The target is a helix-turn-helix transcriptional regulator from Bryobacteraceae: MTAPKQYPGGVKATLDTERTAKILAAVGDPIRLRFVQALLAETEMSSSAAAETLGVSLALLCHHARILVDAGVVGKRKEAQTAYYSLNRKILRDSLKGLV

The starting binder is a 123-residue nanobody (VHH): QVQLQESGGGLVQAGGSLRLSCAASERNSRIGFYGWFRQAPGREREFLAQINRSDGTTYYAESVKDRTTISRDNAKNTVYLEMNNLNADDTGIYFCAAYAKDPDDGDDFKEYWGQGTQVTVSS

In silico complex, binder last:
Amino acid sequence: MTAPKQYPGGVKATLDTERTAKILAAVGDPIRLRFVQALLAETEMSSSAAAETLGVSLALLCHHARILVDAGVVGKRKEAQTAYYSLNRKILRDSLKGLV
Amino acid sequence: QVQLQESGGGLVQAGGSLRLSCAASERNSRIGFYGWFRQAPGREREFLAQINRSDGTTYYAESVKDRTTISRDNAKNTVYLEMNNLNADDTGIYFCAAYAKDPDDGDDFKEYWGQGTQVTVSS
């Protein structure tokens, strides 16, 4: 547990650790990981296309997508009555940088 | 608008079974799906099962599909979870979820949660 150790000078190490942990937890589910992989292959996917690709109900897709959006890994936009998802590659890349 | 109330939790012996119920209070809601999740201490809330309210199609997490059944009774606005062969890893708070279709956003669902019911599996 690397929770709230204070470093001199206000270093962001603890904050970056907690944010990285949240991002990794968000992608650490088999369905959510496959969703991220599908979004790597596509610029953007509608909710229905994503649900079909992953073999899940639209409501289950919505649940998993919300977790990824809340963590900042996936962006969501609405066009009329359709939700579209895209991958925030920079956030994901930056999170892995400190680990590899 | 949708209020959910779980029941049927409590202490269960290892190897036993649980049967949970979840009553939805709203009539004429746009509920399209019911779901069950659980949360063990220190862990993320885990999907278990989901059922399409209208046609009864079921979806299960692979980790529990061999011992888990979700069902619903639309006349009672109630969804059920049965899980057999319980072990200590099944201890946690079990949550009912309902997914109501947003009439203004056809691909989106509003997610409603119950308060959860504790299930504790003793060895």
């Amino acid at each position: 547990m690397t929770a709230p150790k204070q470093y001199p000078g206000g270093v962001k190490a603890t904050l970056d650790t907690e944010r990285t942990a949240k991002i990794l937890a968000a992608v650490g589910d088999p369905i959510r990981l496959r969703f991220v992989q599908a979004l790597l292959a596509e610029t953007e996917m509608s909710s229905s296309a994503a649900a079909e690709t992953l073999g899940v109900s639209l409501a289950l897709l919505c649940h998993h997508a919300r977790i990824l959006v809340d963590a900042g890994v996936v962006g969501k936009r609405k066009e009329a009555q359709t939700a579209y998802y895209s991958l925030n590659r920079k956030i994901l890349r930056d999170s892995l940088k400190g680990l590899v | 608008q949708v209020q959910l109330q779980e029941s049927g939790g409590g202490l269960v012996q290892a190897g036993g079974s649980l049967r949970l119920s979840c009553a939805a209070s709203e009539r004429n809601s746009r509920i399209g799906f019911y779901g069950w999740f659980r949360q063990a201490p220190g862990r993320e809330r885990e999907f278990l099962a989901q059922i399409n309210r209208s046609d009864g199609t079921t979806y299960y997490a692979e980790s529990v599909k061999d011992r888990t059944t979700i069902s619903r009774d639309n006349a009672k606005n109630t969804v059920y979870l049965e899980m057999n062969n319980l072990n200590a890893d099944d201890t946690g708070i079990y949550f009912c979820a309902a997914y109501a279709k947003d009439p203004d956003d056809g691909d989106d669902f509003k997610e409603y949660w119950g308060q959860g019911t504790q299930v504790t599996v003793s060895s």

The site has two main parts. One is a helical surface where target S57 leads into the nonpolar L58, A59 and L60, followed by H63 and R66. Binder F33, F47, Y99 and F109 cover the nonpolar patch, while binder E111 pairs with target R66. The other is a region of strands and loop carrying target K76, K78 and Q81, which meets the acidic CDR3 stretch from D105 to D108.

Numbering runs sequentially along each chain and follows no antibody scheme. Every structure and binding outcome here is computed, and none is measured. Each mutant is built on the best design so far, which I call the reference.

## Mutant 1: F33->L + E111->S

As a result of F33->L + E111->S, predicted affinity drops. In the reference, binder F33 rests on target S57 and A59, while E111 hydrogen-bonds to target H63 and forms a salt bridge with R66. The mutant has no reliable pose, so I can only infer that losing the flat ring, the charge or both is costly. The starting design remains the reference.

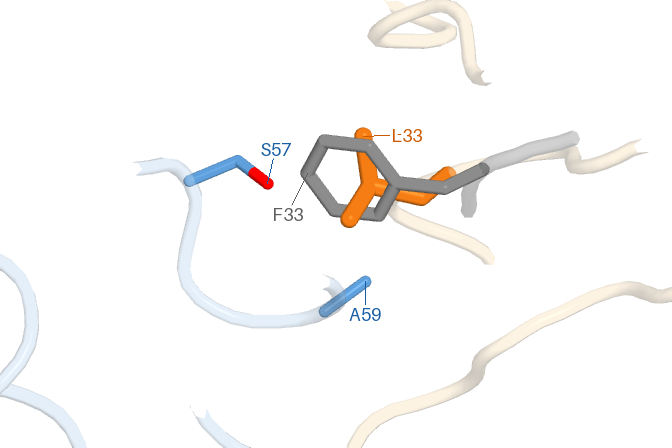
F33->L near target S57 and A59, with the old side chain in gray, the new one in orange and target residues in blue. These views use one predicted model apiece and draw its polar contacts as dashes; the text goes by what most predictions agree on, which may be fewer bonds.

## Mutant 2: F33->Y + D108->E

With F33->Y + D108->E in place, the binder is predicted to outperform the reference. Y33 keeps the packing against target S57 and A59, and E108 keeps the salt bridge to target K76. Binder E111 also settles against target H63.

Both changes preserve the existing chemistry, one adding a hydroxyl and the other a little reach. Their own contacts don't reveal which one helps. Both carry forward.

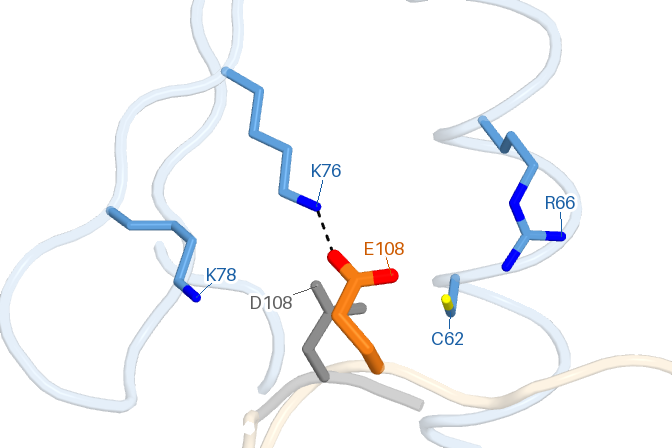
D108->E with target C62, R66, K76 and K78.

## Mutant 3: Y99->F + G106->P

Between the reference and the Y99->F + G106->P mutant, the better predicted binder is the mutant. F99 sits on target A59 just as the tyrosine does, and P106 packs against target Q81, which glycine only grazes. Binder D105 and E111 give up some packing on target K78 and R66, respectively, but keep their salt bridges.

Proline restricts the backbone and may steady CDR3 in a useful shape, though its effect can't be separated from that of F99. This mutant becomes the reference.

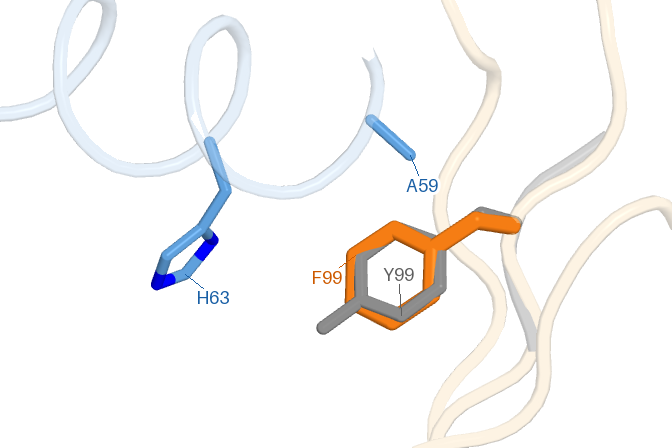
Y99->F beside target A59 and H63.

## Mutant 4: Y59->N + D105->S

Y59->N + D105->S costs the binder predicted affinity. Binder Y59 lies against target V56 and L60, whereas N59 trades that packing for a hydrogen bond to the backbone of target G55. S105 reduces the salt bridge with target K78 to a hydrogen bond, and the backbone of binder F109 loses its bond to target R66. The new polar contacts apparently don't cover these losses, and neither change is kept.

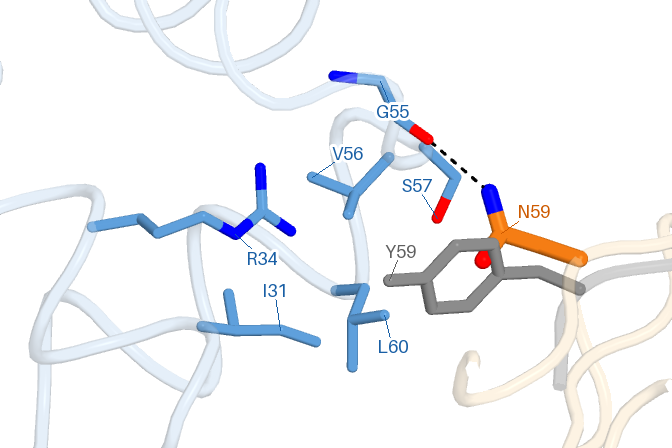
Y59->N among target residues including G55, V56, S57 and L60.

## Mutant 5: D105->Q + F109->I

Carrying D105->Q + F109->I, the binder is predicted to fall far below the reference, and it can't be placed with confidence. In the reference, F109 spans target L58, A59 and C62, and D105 pairs with target K78. Isoleucine is hydrophobic too, but its branched shape may not fit where a ring does, and glutamine removes the charge. Either could be responsible, and the reference stands.

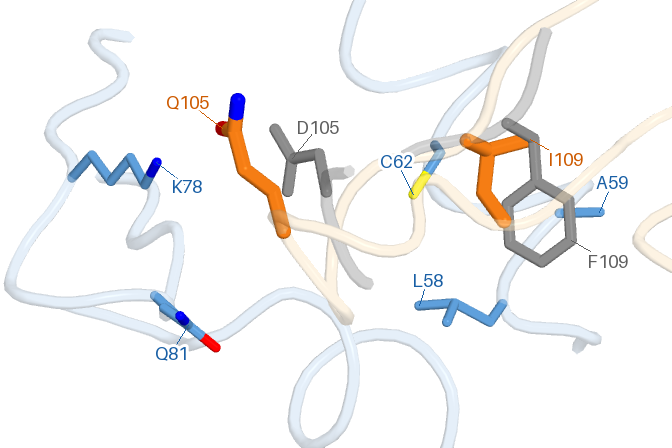
F109->I and D105->Q with target L58, A59, C62, K78 and Q81.

## Mutant 6: F99->T + E111->T

Of the reference and the F99->T + E111->T mutant, the prediction favors the reference by a wide margin. No trustworthy pose emerges for the mutant. Threonine is probably too small to replace F99 on target A59, and it lacks both the reach and the charge that E111 brings to target H63 and R66.

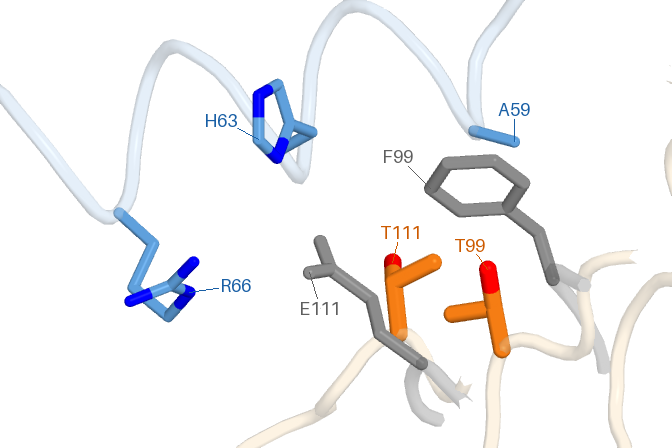
E111->T and F99->T with target A59, H63 and R66.

## Mutant 7: Q50->R + D107->V

As a result of Q50->R + D107->V, much of the predicted affinity is lost, so the pair is dropped. In the reference, Q50 hydrogen-bonds to target S57, and D107 touches target A83 and hydrogen-bonds to its backbone. The mutant's geometry is uncertain. Valine's side chain can't make that bond, however, and a bulky, positive arginine may sit poorly at a site that already carries several basic residues.

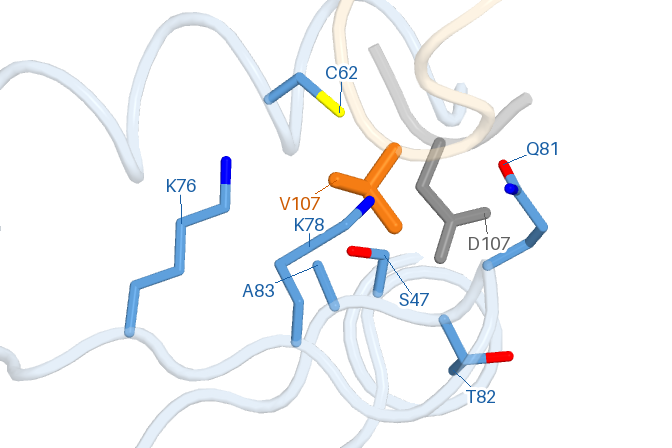
D107->V, laid onto the reference pose, near target S47, Q81, T82 and A83.

## Mutant 8: Y33->F + P106->S

With Y33->F + P106->S, the modelled binder underperforms the reference. F33 still covers target S57 and A59, but S106 only brushes target L58 and Q81, where proline packs against Q81. Binder D107 picks up a contact with target T82 without rescuing the result. Losing proline's packing and stiffness is a plausible cause, although the missing hydroxyl may matter too. Y33 and P106 stay.

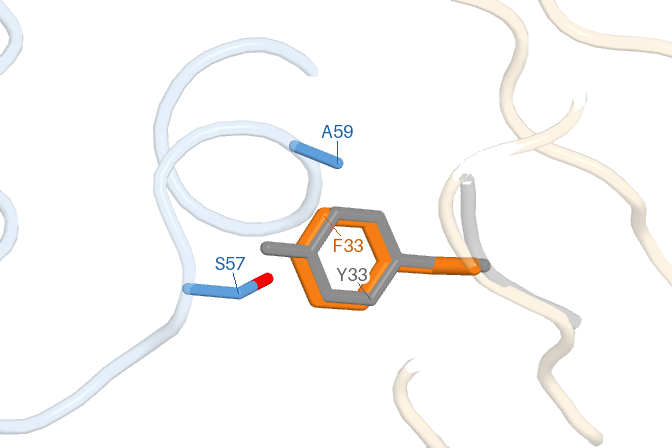
Y33->F against target S57 and A59.

## Mutant 9: D107->E + F109->G

Set D107->E + F109->G against the reference, and the reference is expected to bind far better. The mutant yields no dependable complex. Glycine removes the whole side chain that covers target L58, A59 and C62, and it probably loosens the loop. E107 keeps the charge, but its extra length may spoil the hydrogen bond to the backbone of target A83.

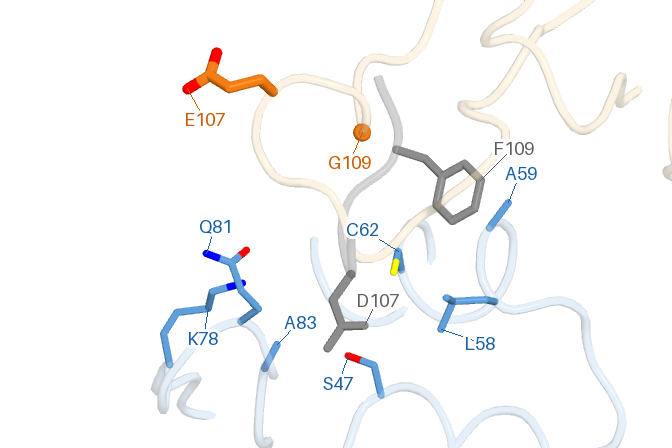
D107->E and F109->G, laid onto the reference pose, with target S47, L58, A59, C62 and A83.

## Mutant 10: Y59->Q + F109->Y

Predicted affinity is neither gained nor lost with Y59->Q + F109->Y. Binder Q59 loses target L60, keeps V56 and hydrogen-bonds to the backbone of G55. Y109 loses target C62, but still packs against L58 and A59 and keeps its backbone bond to R66.

This suggests that position 109 can accept another aromatic ring, though the two changes could also be offsetting each other. The reference is unchanged.

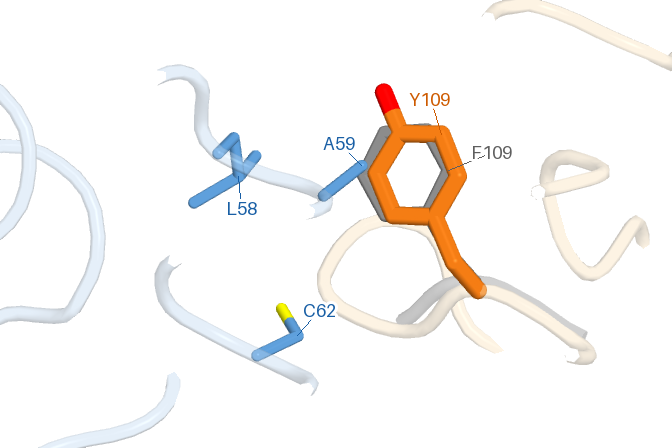
F109->Y beside target L58, A59 and C62.

## Mutant 11: D107->Y + F109->Q

With D107->Y + F109->Q in place, the binder trails the reference badly in the prediction and is set aside. Without a credible pose, the old contacts are the only guide. Tyrosine puts a large ring where a small acid meets the backbone of target A83, and glutamine offers a polar amide to the nonpolar patch under binder F109. Both look like mismatches.

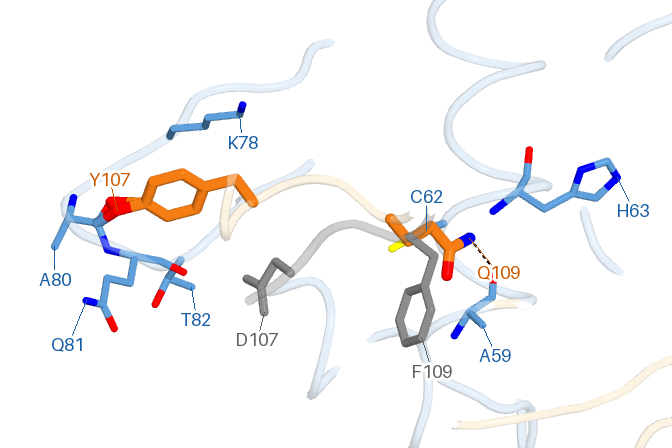
D107->Y and F109->Q with target residues including A59, C62, K78, Q81 and T82.

## Mutant 12: D105->Y + E111->W

Between the reference and D105->Y + E111->W, the reference is by far the stronger predicted binder. The changes remove the acids that pair with target K78 and R66, and where the mutant would sit is unresolved. My reading is that extra aromatic surface is a poor substitute for complementary charge at these basic residues.

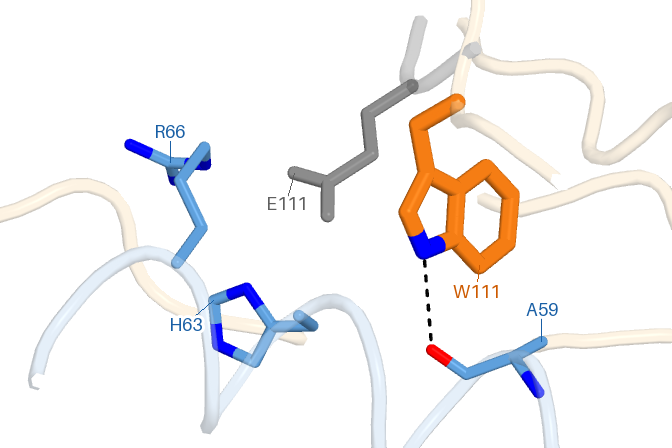
E111->W near target A59, H63 and R66.

## Mutant 13: Y33->I + F109->L

Y33->I + F109->L causes a large loss of computed affinity and is not kept. Aliphatic side chains replace the ring on target S57 and A59 and the ring on target L58, A59 and C62, leaving no convincing pose. Hydrophobicity alone seems insufficient at one or both positions, perhaps because a broad, flat ring fits better around a side chain as small as target A59.

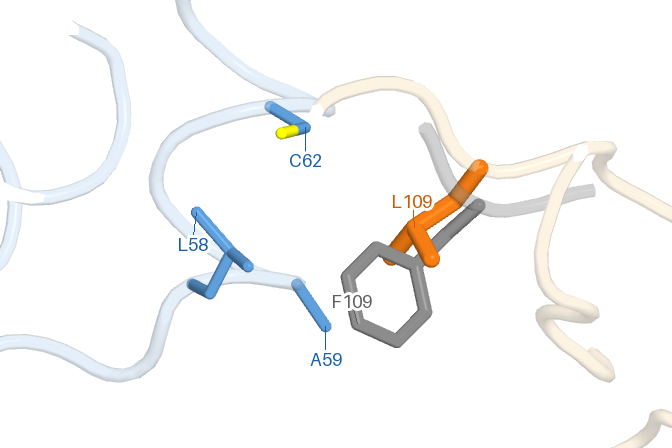
F109->L with target L58, A59 and C62.

## Mutant 14: F99->L + P106->N

Once F99->L + P106->N is introduced, the binder is expected to do far worse than the reference, which stays. Its placement is too uncertain to read contacts from. Leucine removes another ring from target A59, while asparagine replaces the proline against target Q81 and frees the backbone. Poorer packing and a looser CDR3 are both possible explanations.

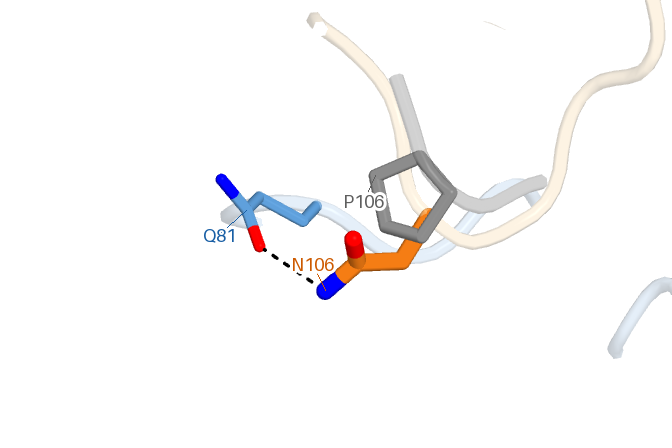
P106->N beside target Q81.

## Mutant 15: Q50->S + Y59->E

Of the reference and the Q50->S + Y59->E mutant, the mutant is predicted to bind better. S50 gives up the hydrogen bond from Q50 to target S57 and makes no lasting contact. Binder E59 now hydrogen-bonds to both the side chain and the backbone of target S57, while packing along V56, S57 and L60.

Target S57 sits just ahead of a helix, a setting that often suits a carboxylate. The smaller S50 may make room for this, so the changes could be cooperating. Both enter the reference.

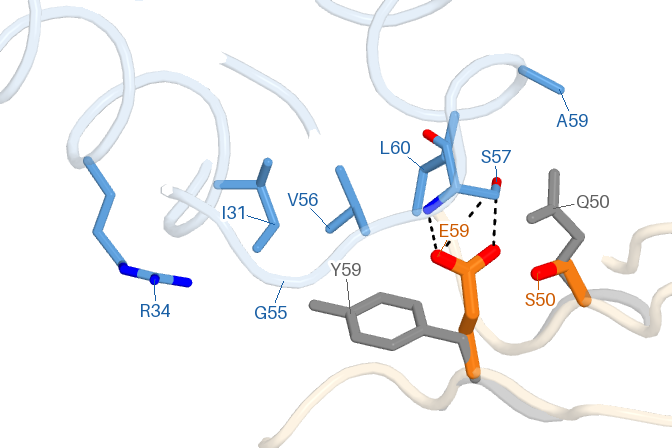
Y59->E and Q50->S with target residues including G55, V56, S57 and L60.

## Mutant 16: E59->I + D105->E

As a result of E59->I + D105->E, predicted affinity falls sharply. Binder I59 touches only target V56, losing the hydrogen bonds to S57 and the packing on S57 and L60. E105 retains the salt bridge to target K78, and binder E108 gains one to the same lysine. Since charge pairing survives there, position 59 is the likelier source of the loss. The reference holds.

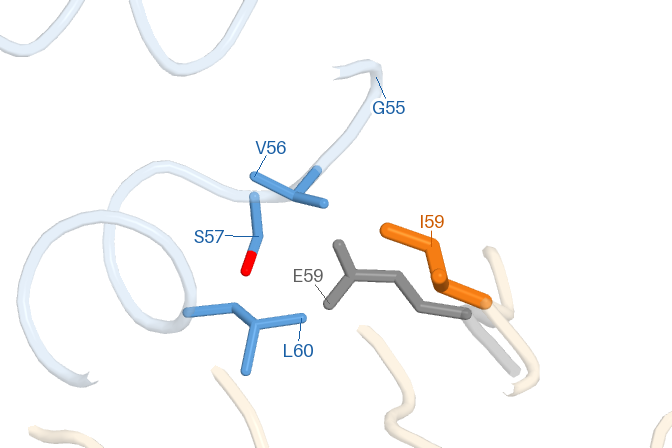
E59->I with target G55, V56, S57 and L60.

## Mutant 17: Y33->K + F109->R

With Y33->K + F109->R in place, the binder is predicted to fall well short of the reference, and no reliable pose is found. Both rings flanking target A59 become flexible, positive side chains. These probably cover the nonpolar patch poorly and may be repelled by the target's nearby basic residues. Neither carries forward.

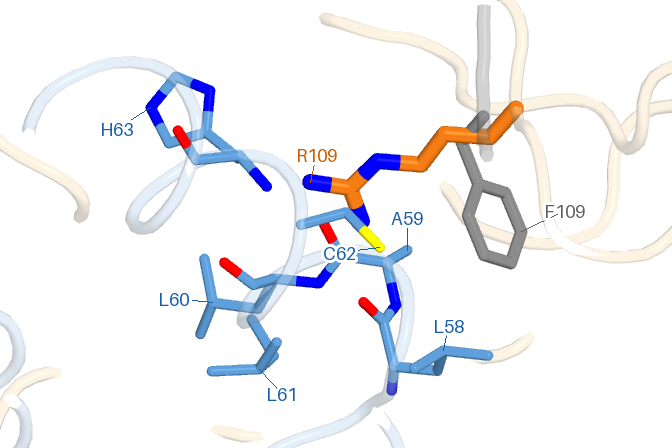
F109->R, laid onto the reference pose, along target L58 through H63.

## Mutant 18: S54->A + D105->E

Between the reference and S54->A + D105->E, neither is clearly the better predicted binder, so the reference stays. Binder position 54 makes no steady contact as serine or alanine. E105 only skims target K78, where D105 forms a salt bridge, which hints that this bridge is dispensable. The tie also supports E59->I as the main problem in mutant 16.

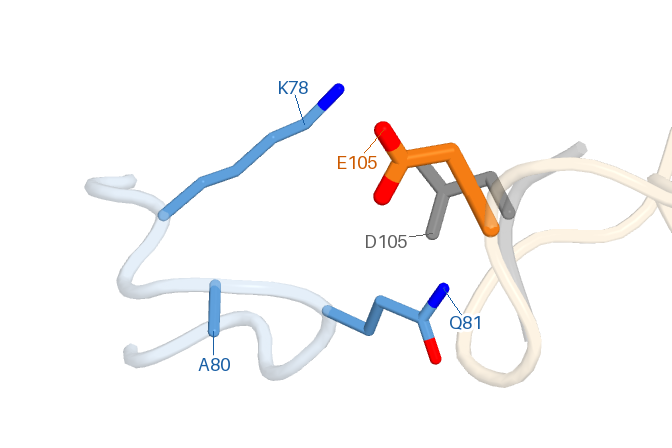
D105->E near target K78, A80 and Q81.

## Mutant 19: Y33->F + P103->S

Y33->F + P103->S lowers predicted affinity and is not kept. F33 meets target S57 and A59 as Y33 does, and binder position 103 has no stable target contact either way, so the contacts don't explain the drop. Mutants 2 and 8 also point toward tyrosine at 33, but it never changes alone, and P103 may help shape the loop.

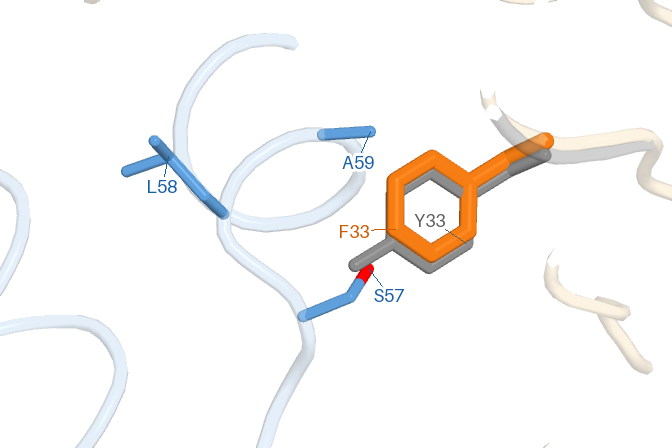
Y33->F with target S57, L58 and A59.

## The resulting design and what the target wants

The best design overall is mutant 15: QVQLQESGGGLVQAGGSLRLSCAASERNSRIGYYGWFRQAPGREREFLASINRSDGTTEYAESVKDRTTISRDNAKNTVYLEMNNLNADDTGIYFCAAFAKDPDDPDEFKEYWGQGTQVTVSS

It carries F33->Y + Q50->S + Y59->E + Y99->F + G106->P + D108->E. It is predicted to bind far better than the starting nanobody, with moderate confidence in the modelled interface.

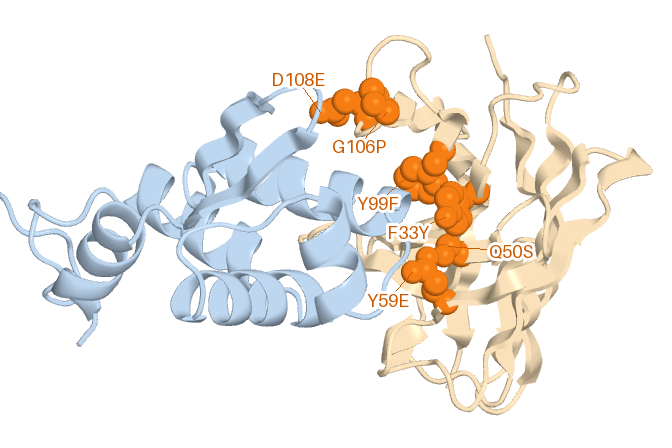
The whole final complex, with the target in pale blue, the binder in pale orange and the side chains that differ from the start as orange spheres.

The predictions favor aromatic rings at binder positions 33, 99 and 109, gathered around target A59. The best combination seen is Y33, F99 and F109, with tyrosine apparently tolerated at 109. Framework residues extend this surface, with F47 on target L60 and F37 and W113 on target H63, though none of them is varied.

Around that core, the predictions favor well-placed acids: E59 at target S57 (alongside a small binder S50), D107 at the backbone of target A83, E108 at target K76, and E111 at target H63 and R66. Position 105 seems to accept either acid, and proline is the preferred residue at 106, against target Q81.

The things to avoid are swapping the core rings for aliphatic, small, polar or positive side chains, and stripping the acids from CDR3. Because every change comes paired with another, this overall pattern is better supported than the contribution of any single residue.